Designing a minibinder against a metallo-beta-lactamase superfamily hydrolase

Target sequence: MKLKWLGHASFKIKTDENVIYIDPFAGDDYNEKANLILVSHDHFDHSDAKKIEQIRTDSTTILTTSKQAEVLKGEEMKIGATVKVGNDVISAIPAYNIEKQFHPKESGFLGFIVTSNGKSIYHAADTDHIPEMKGLKPTVALLPIGGKYTMDPKEAFAAVKDIQPEIVIPMHYGNIIGNSDDANNFKELVENSTEIKVIILKEGDEIDI

Starting binder: QRLRLFETFEEVIREAFKTGAEDEARRRLEELLREAEAAGFKEMAKLFQSVLDEGVYGFPSEYVEKLRRLAQ

A model of the two together, with the target as the first chain:
């Protein structure tokens, strides 16, 4: 499956069967109509309704929180649920802050796991290092490293050790909160201590998973 | 002149996400709030204040849609 970083926390995933967007907001590559739109929570930087409308059709499935499902006319996805779309599987993990106030656990915000053809991508959304990360073992983890509202590089490194992905891609940094050194610091932390590969993408980069 | 205020608001917010200049974005949003108050646009002013209170980077997307509807 192909993974494209649109910027910030916005991604496009193309499987053999589906075009999937996660957290539409950043970038301009919203030209393909979506089979699936995954929206982690209701903050504007994860849920740009104008871009969502640009890519939705009558057959598009939107999976999101209870509150945002009402706003977007989508479907609520509960934590721990799975949804099959053809041979692709979507799973929901919680996303929340431990001691920061911006993403309370009680808000029910979501991270997503997209599984296709034995490969999986974990999009953690806006989260701290949470217990639910232990032993997920996705092929790819997309983790926030920007700090202040989410994990900083050191917190994200600790999370990587619990998640145990093959590949980790930093997101949600540089343009808003942190700086470009955050990604390099994160890569150094992870790769000096583990066999896990860090891939630092630019906005618009696409990789095969 | 609700449309101009909304268009400026959207520019302010998207620039803030692009550049990370939160303090500048807050100053410009405070100016929009004062303009909306002076023009008597009470609902727009309340939404601008809500964005300031909840944070430029942490407010619900529904506020943008409400502002868009008010501007039309």
């Amino acid at each position: 499956m192909k993974l494209k970083w649109l910027g910030h926390a916005s991604f496009k995933i193309k499987t053999d069967e589906n075009v999937i967007y996660i957290d539409p907001f950043a970038g301009d590559d919203y030209n393909e109509k979506a089979n699936l739109i995954l929206v982690s929570h209701d903050h504007f930087d994860h849920s740009d309704a104008k871009k969502i409308e640009q890519i939705r059709t009558d057959s598009t499935t939107i999976l999101t929180t209870s509150k945002q499902a009402e706003v977007l006319k989508g479907e609520e996805m509960k934590i721990g649920a799975t949804v099959k779309v053809g041979n692709d599987v979507i799973s929901a993990i919680p996303a929340y802050n431990i001691e920061k106030q911006f993403h309370p656990k009680e808000s029910g915000f979501l991270g997503f796991i997209v599984t296709s053809n034995g490969k999986s991508i974990y999009h953690a959304a806006d989260t701290d290092h949470i217990p639910e990360m232990k032993g997920l073992k996705p092929t790819v983890a997309l983790l926030p490293i920007g700090g202040k509202y989410t994990m900083d590089p050191k917190e994200a490194f600790a999370a990587v050790k619990d998640i145990q992905p093959e590949i980790v891609i930093p997101m949600h940094y540089g343009n808003i909160i942190g700086n470009s050194d955050d990604a390099n610091n994160f890569k150094e932390l992870v790769e000096n201590s583990t066999e896990i590969k860090v891939i630092i993408l630019k906005e618009g980069d696409e990789i095969d998973i | 002149q609700r449309l101009r205020l909304f268009e400026t608001f959207e520019e302010v917010i998207r620039e803030a996400f692009k550049t990370g200049a939160e303090d500048e974005a807050r100053r410009r949003l405070e100016e929009l709030l004062r303009e909306a108050e002076a023009a008597g646009f009470k609902e727009m002013a309340k939404l601008f204040q809500s964005v300031l209170d909840e944070g430029v980077y942490g407010f619900p997307s529904e506020y943008v849609e409400k502002l868009r509807r008010l501007a039309q």

All structures and outcomes here are computed predictions, not experimental measurements.

What happens with the binder swaps E22->D, G58->V, F59->W and E65->D? E22 forms a salt bridge with the target's K148, the backbones of G58 and F59 hydrogen-bond to its H43 and F44, F59 also leans on F44, and E65 touches its A49.

Prediction: Binding is greatly reduced, with no reliable placement of the binder. Branched valine and bulky tryptophan may distort the loop's backbone bonds.

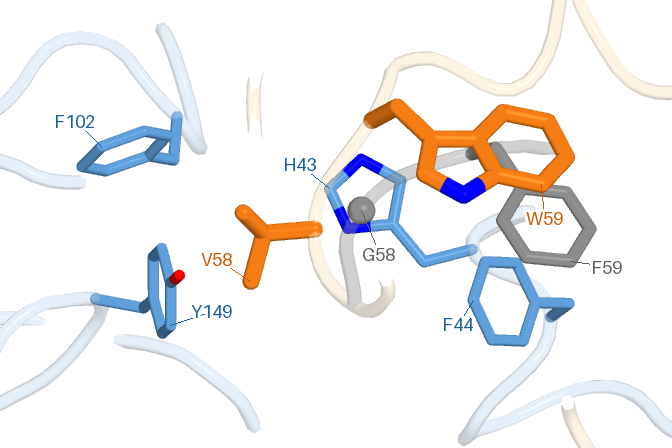
F59->W and G58->V near target H43, F44, F102 and Y149, with old side chains gray, new ones orange and target residues blue. Each close-up shows one of several predicted models, with close polar atoms joined by dashes; the text follows the consensus of the predictions, so the two can differ.

How do E22->Q, Y57->R, V64->A and R68->G fare? E22 pairs with the target's K148, Y57 rests against its Y149 and I176, V64 meets its F44, and R68 sits near its like-charged K50.

Prediction: The modelled interaction gets much weaker, and no clear complex forms. Lost charge pairing and nonpolar contact may contribute, as may glycine loosening helix 4.

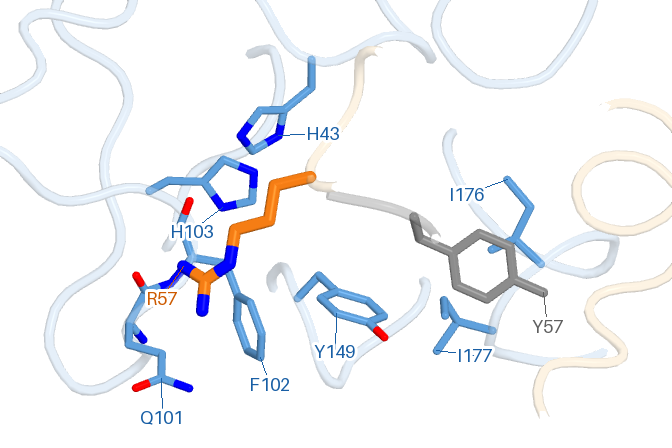
Y57->R, overlaid on the earlier pose, near target F102, Y149 and I176.

What about I13->M, G20->F, E22->S and F59->Y? I13 and F59 lie against the target's F44, G20 makes a backbone bond with its N175, and E22 pairs with its K148.

Prediction: Binding falls sharply, leaving the pose uncertain. Phenylalanine may not fit the glycine's turn, and serine cannot form a salt bridge.

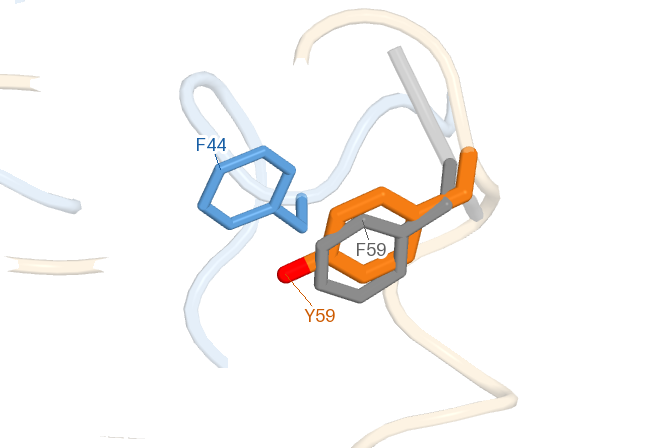
F59->Y beside target F44.

What follows from Y57->F, G58->M, P60->K and R68->W? Y57 touches the target's Y149 and I176, G58 bonds to its H43, P60 grazes its D42 to F44, and R68 is near its K50.

Prediction: Binding is improved, and this becomes the best design so far. F57 keeps the target's Y149, M58 reaches its H43, F102 and Y149, W68 lies along its K50 and E53, and K60 makes little contact. Binder E10 also gains a salt bridge to target K50. Flexible methionine probably fills an aromatic patch while tryptophan removes a repulsion, though neither is tested alone.

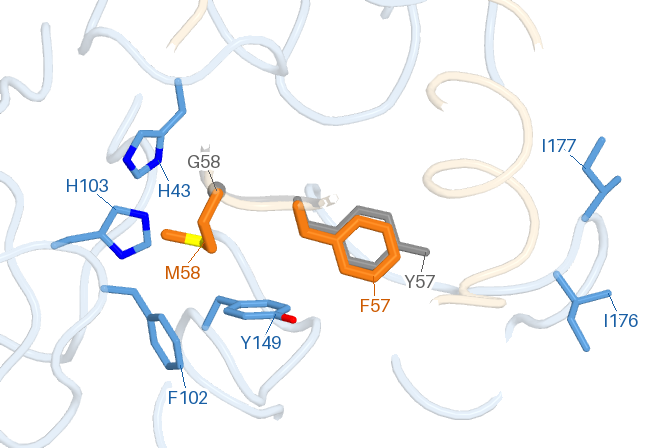
Y57->F and G58->M near target H43, F102, Y149 and I176.

On this new background, what do R14->Y, F17->N, F59->I and V64->E do? R14 pairs with the target's D48 and bonds to its F25 backbone, F17 sits against its H8, F25 and D45, and F59 and V64 flank its F44.

Prediction: The modelled interaction becomes far weaker, with no settled pose. The variant removes a salt bridge and puts polar groups against aromatic rings, both plausible costs.

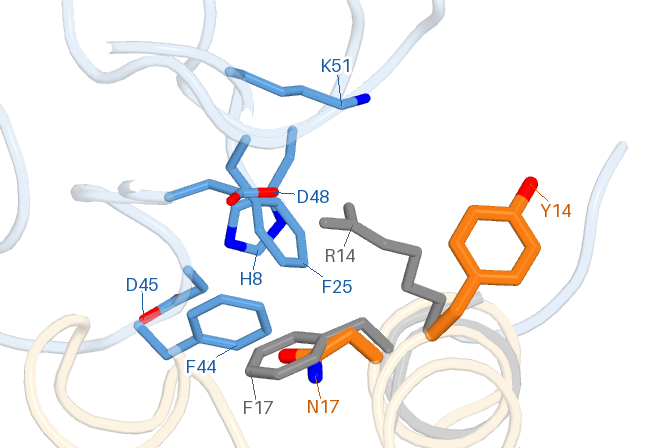
R14->Y and F17->N, overlaid on the earlier pose, near target H8, F25, D45 and D48.

Consider R14->Q, F17->H, G20->S and F59->M. R14 and F17 both touch the target's F25, while G20 and F59 bond to its N175 and F44 backbones. What results?

Prediction: Binding is reduced. Q14 has no lasting contact, H17 keeps the target's H8 and F25 but not D45, and S20 loses the backbone bond. M59 preserves its contacts, so the cost probably lies elsewhere.

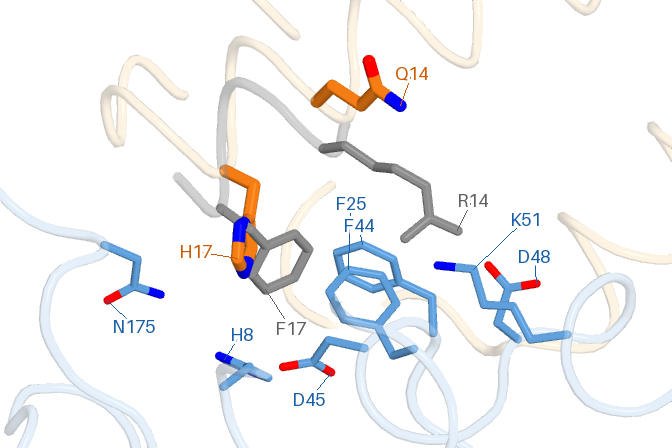
F17->H and R14->Q near target H8, F25, D45 and D48.

What is the effect of F17->Y, F59->W, K60->R and E62->D? F17 meets the target's H8, F25 and D45, F59 its F44, and K60 and E62 only skim the surface.

Prediction: Binding drops steeply, and no dependable pose emerges. Although the swaps are conservative, the larger aromatic side chains may crowd their sites.

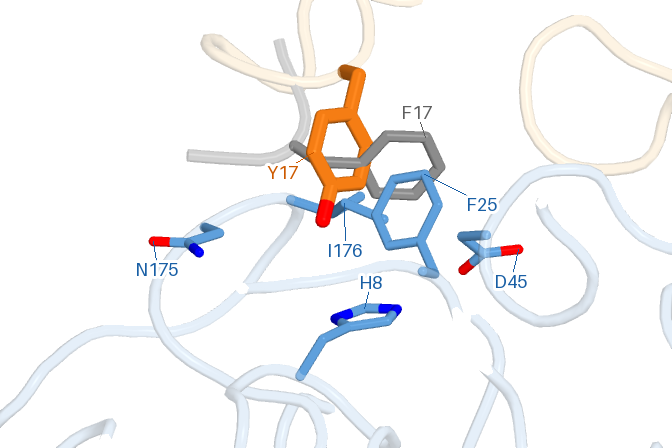
F17->Y near target H8, F25 and D45.

How does binding respond to G20->T, S61->A, V64->I and E65->W? G20 bonds to the target's N175, S61 to its D42 and Q68, V64 touches its F44, and E65 its A49.

Prediction: The modelled interaction gets weaker. I64 retains its contact and W65 adds the target's V71 and L72, but T20 loses the N175 bond and A61 keeps only its backbone bond to D42. Added nonpolar contact apparently cannot offset the missing hydrogen bonds.

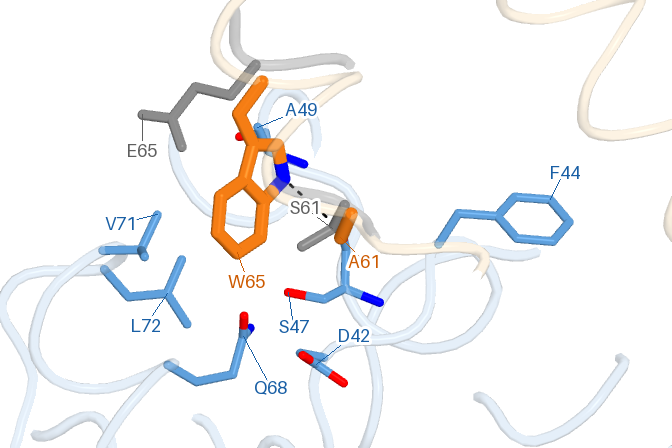
S61->A and E65->W near target D42, A49, Q68, V71 and L72.

What comes of E11->R, K18->R, F59->A and A71->G? E11 and A71 have no lasting target contact, K18 brushes the target's N175, and F59 meets its F44 through both ring and backbone.

Prediction: Binding is improved, and all four swaps carry forward. A59 keeps the backbone bond, suggesting the ring is dispensable. R11, R18 and G71 add no contacts, but binder R69 gains a salt bridge with target E53. The contacts do not show which swap helps.

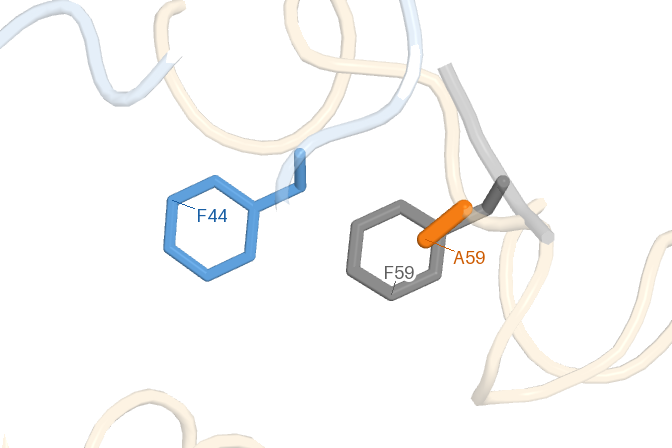
F59->A beside target F44.

Starting from that design, what about E10->Q, K60->P, Y63->S and W68->R? E10 pairs with the target's K50, K60 now touches its D42, Y63 has no regular target contact, and W68 covers its A49, K50 and E53.

Prediction: Binding is strongly reduced, with no trustworthy pose. The starting binder tolerates P60 and R68, but here arginine may repel target K50 just as the neighboring salt bridge disappears.

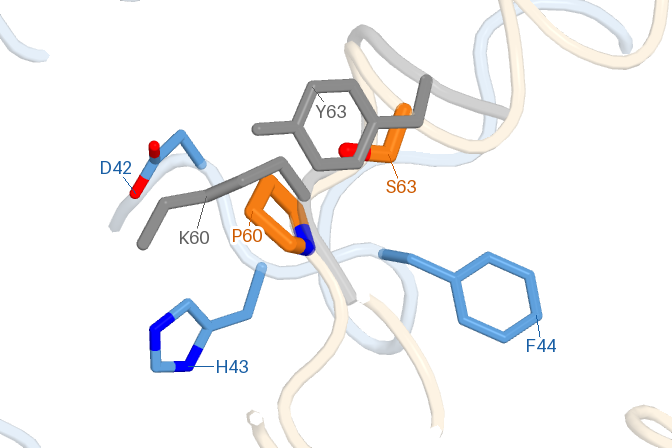
K60->P and Y63->S near target D42, H43 and F44.

How do F6->M, E10->P, F17->L and T19->Y perform? F6 and T19 lightly touch the target's K50 and I176, E10 pairs with its K50, and F17 rests on its H8, F25 and D45.

Prediction: A much weaker modelled interaction results, without a defined pose. Proline probably disrupts helix 1, and leucine lacks the flat ring.

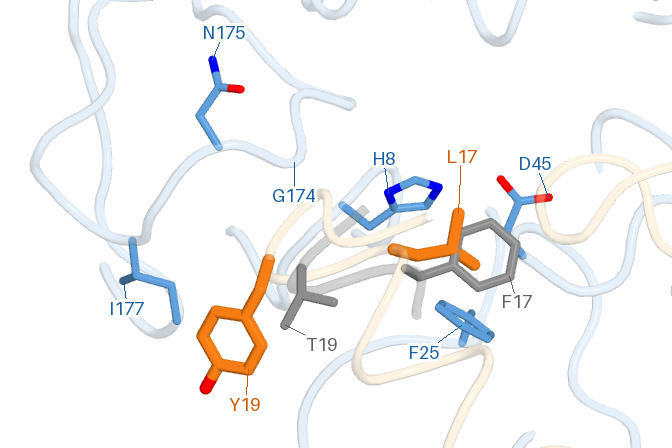
F17->L and T19->Y near target H8, F25, D45 and N175.

What happens with F6->E, E10->R, R14->S and E62->R? E10 and R14 pair with the target's K50 and D48, while F6 and E62 graze its K50 and V71.

Prediction: Binding is greatly reduced, and the placement is unclear. Both salt bridges lose their binder partners, and R10 may repel target K50.

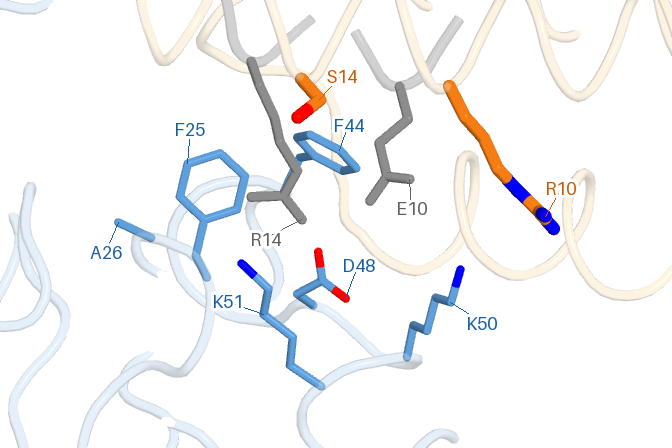
R14->S and E10->R near target F25, D48, K50 and K51.

What do F6->K, R14->F, R18->A and E62->D bring? R14 engages the target's F25 and D48, and the others have only glancing contacts.

Prediction: The modelled interaction weakens greatly, with no firm pose. Phenylalanine cannot supply arginine's charge or side-chain hydrogen bonds, a likely cause.

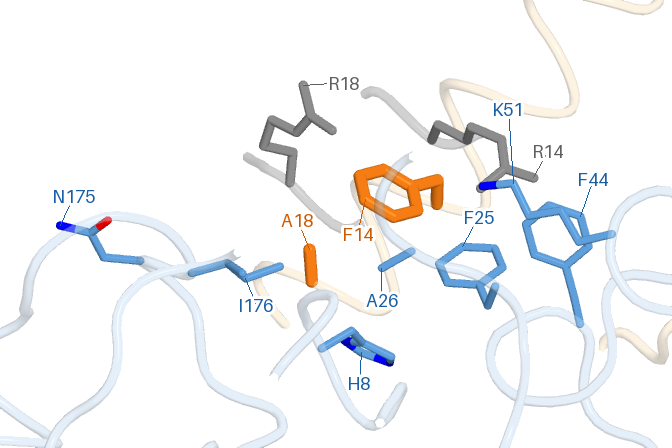
R14->F and R18->A near target F25, K51 and N175.

What follows from F6->M, F17->L, A59->R and W68->M? F6 brushes the target's K50, F17 touches its H8, F25 and D45, A59 bonds to its F44 backbone, and W68 spans its A49, K50 and E53.

Prediction: Binding falls heavily, and the model finds no convincing arrangement. Losing the broad rings at binder positions 17 and 68 may matter, as may arginine's bulk in the loop.

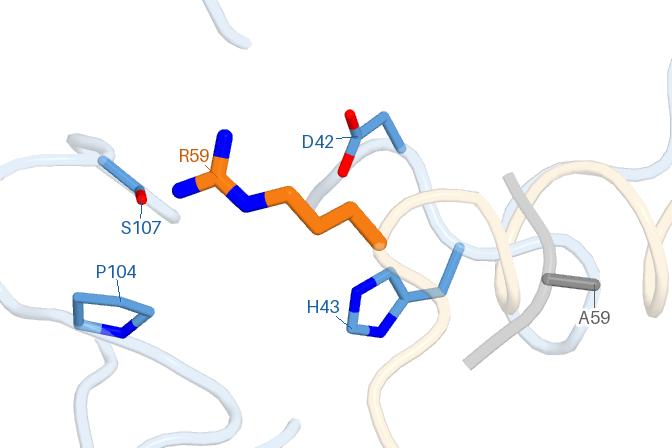
A59->R, overlaid on the earlier pose, near target D42 and H43.

How do R14->D, T19->M, E22->W and E65->F fare? R14 and E22 pair with the target's D48 and K148, T19 skims its I176, and E65 touches its A49.

Prediction: Binding is much reduced, with no credible pose. Both charge pairs are removed, and D14 probably repels target D48.

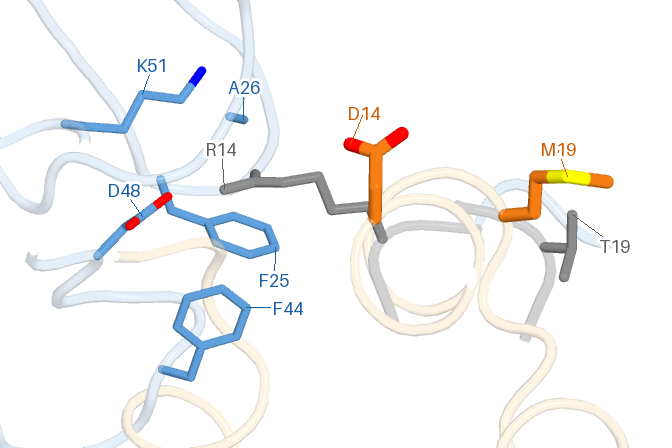
R14->D and T19->M, overlaid on the earlier pose, near target F25, D48 and K51.

The best design overall carries E11->R, K18->R, Y57->F, G58->M, F59->A, P60->K, R68->W and A71->G. Its predicted binding is far stronger than the starting binder's, and its interface is modelled with confidence.

Final binder: QRLRLFETFERVIREAFRTGAEDEARRRLEELLREAEAAGFKEMAKLFQSVLDEGVFMAKSEYVEKLWRLGQ

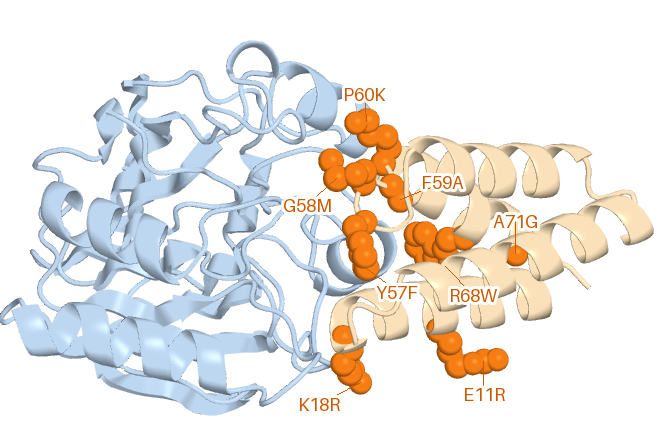
The whole final complex, with the target pale blue, the binder pale orange and changed side chains as orange spheres.

Because swaps always come in groups, preferences at single positions are inferences. The predictions favor nonpolar side chains around the target's aromatic residues: binder I13 and V64 against F44, F17 against H8 and F25, and F57 and M58 at the patch formed by H43, F102 and Y149. They also favor binder W68 along target K50, and complementary charges, with binder E10, R14, E22 and R69 facing target K50, D48, K148 and E53, respectively.

For hydrogen bonding, they favor glycine at binder position 20, a backbone bond from position 59 to target F44, for which alanine suffices, and serine at 61 beside target D42 and Q68. They weigh against replacing binder R14, F17 or E22, enlarging position 20, putting proline in helix 1, and setting like charge against target D48 or K50 in place of a salt bridge.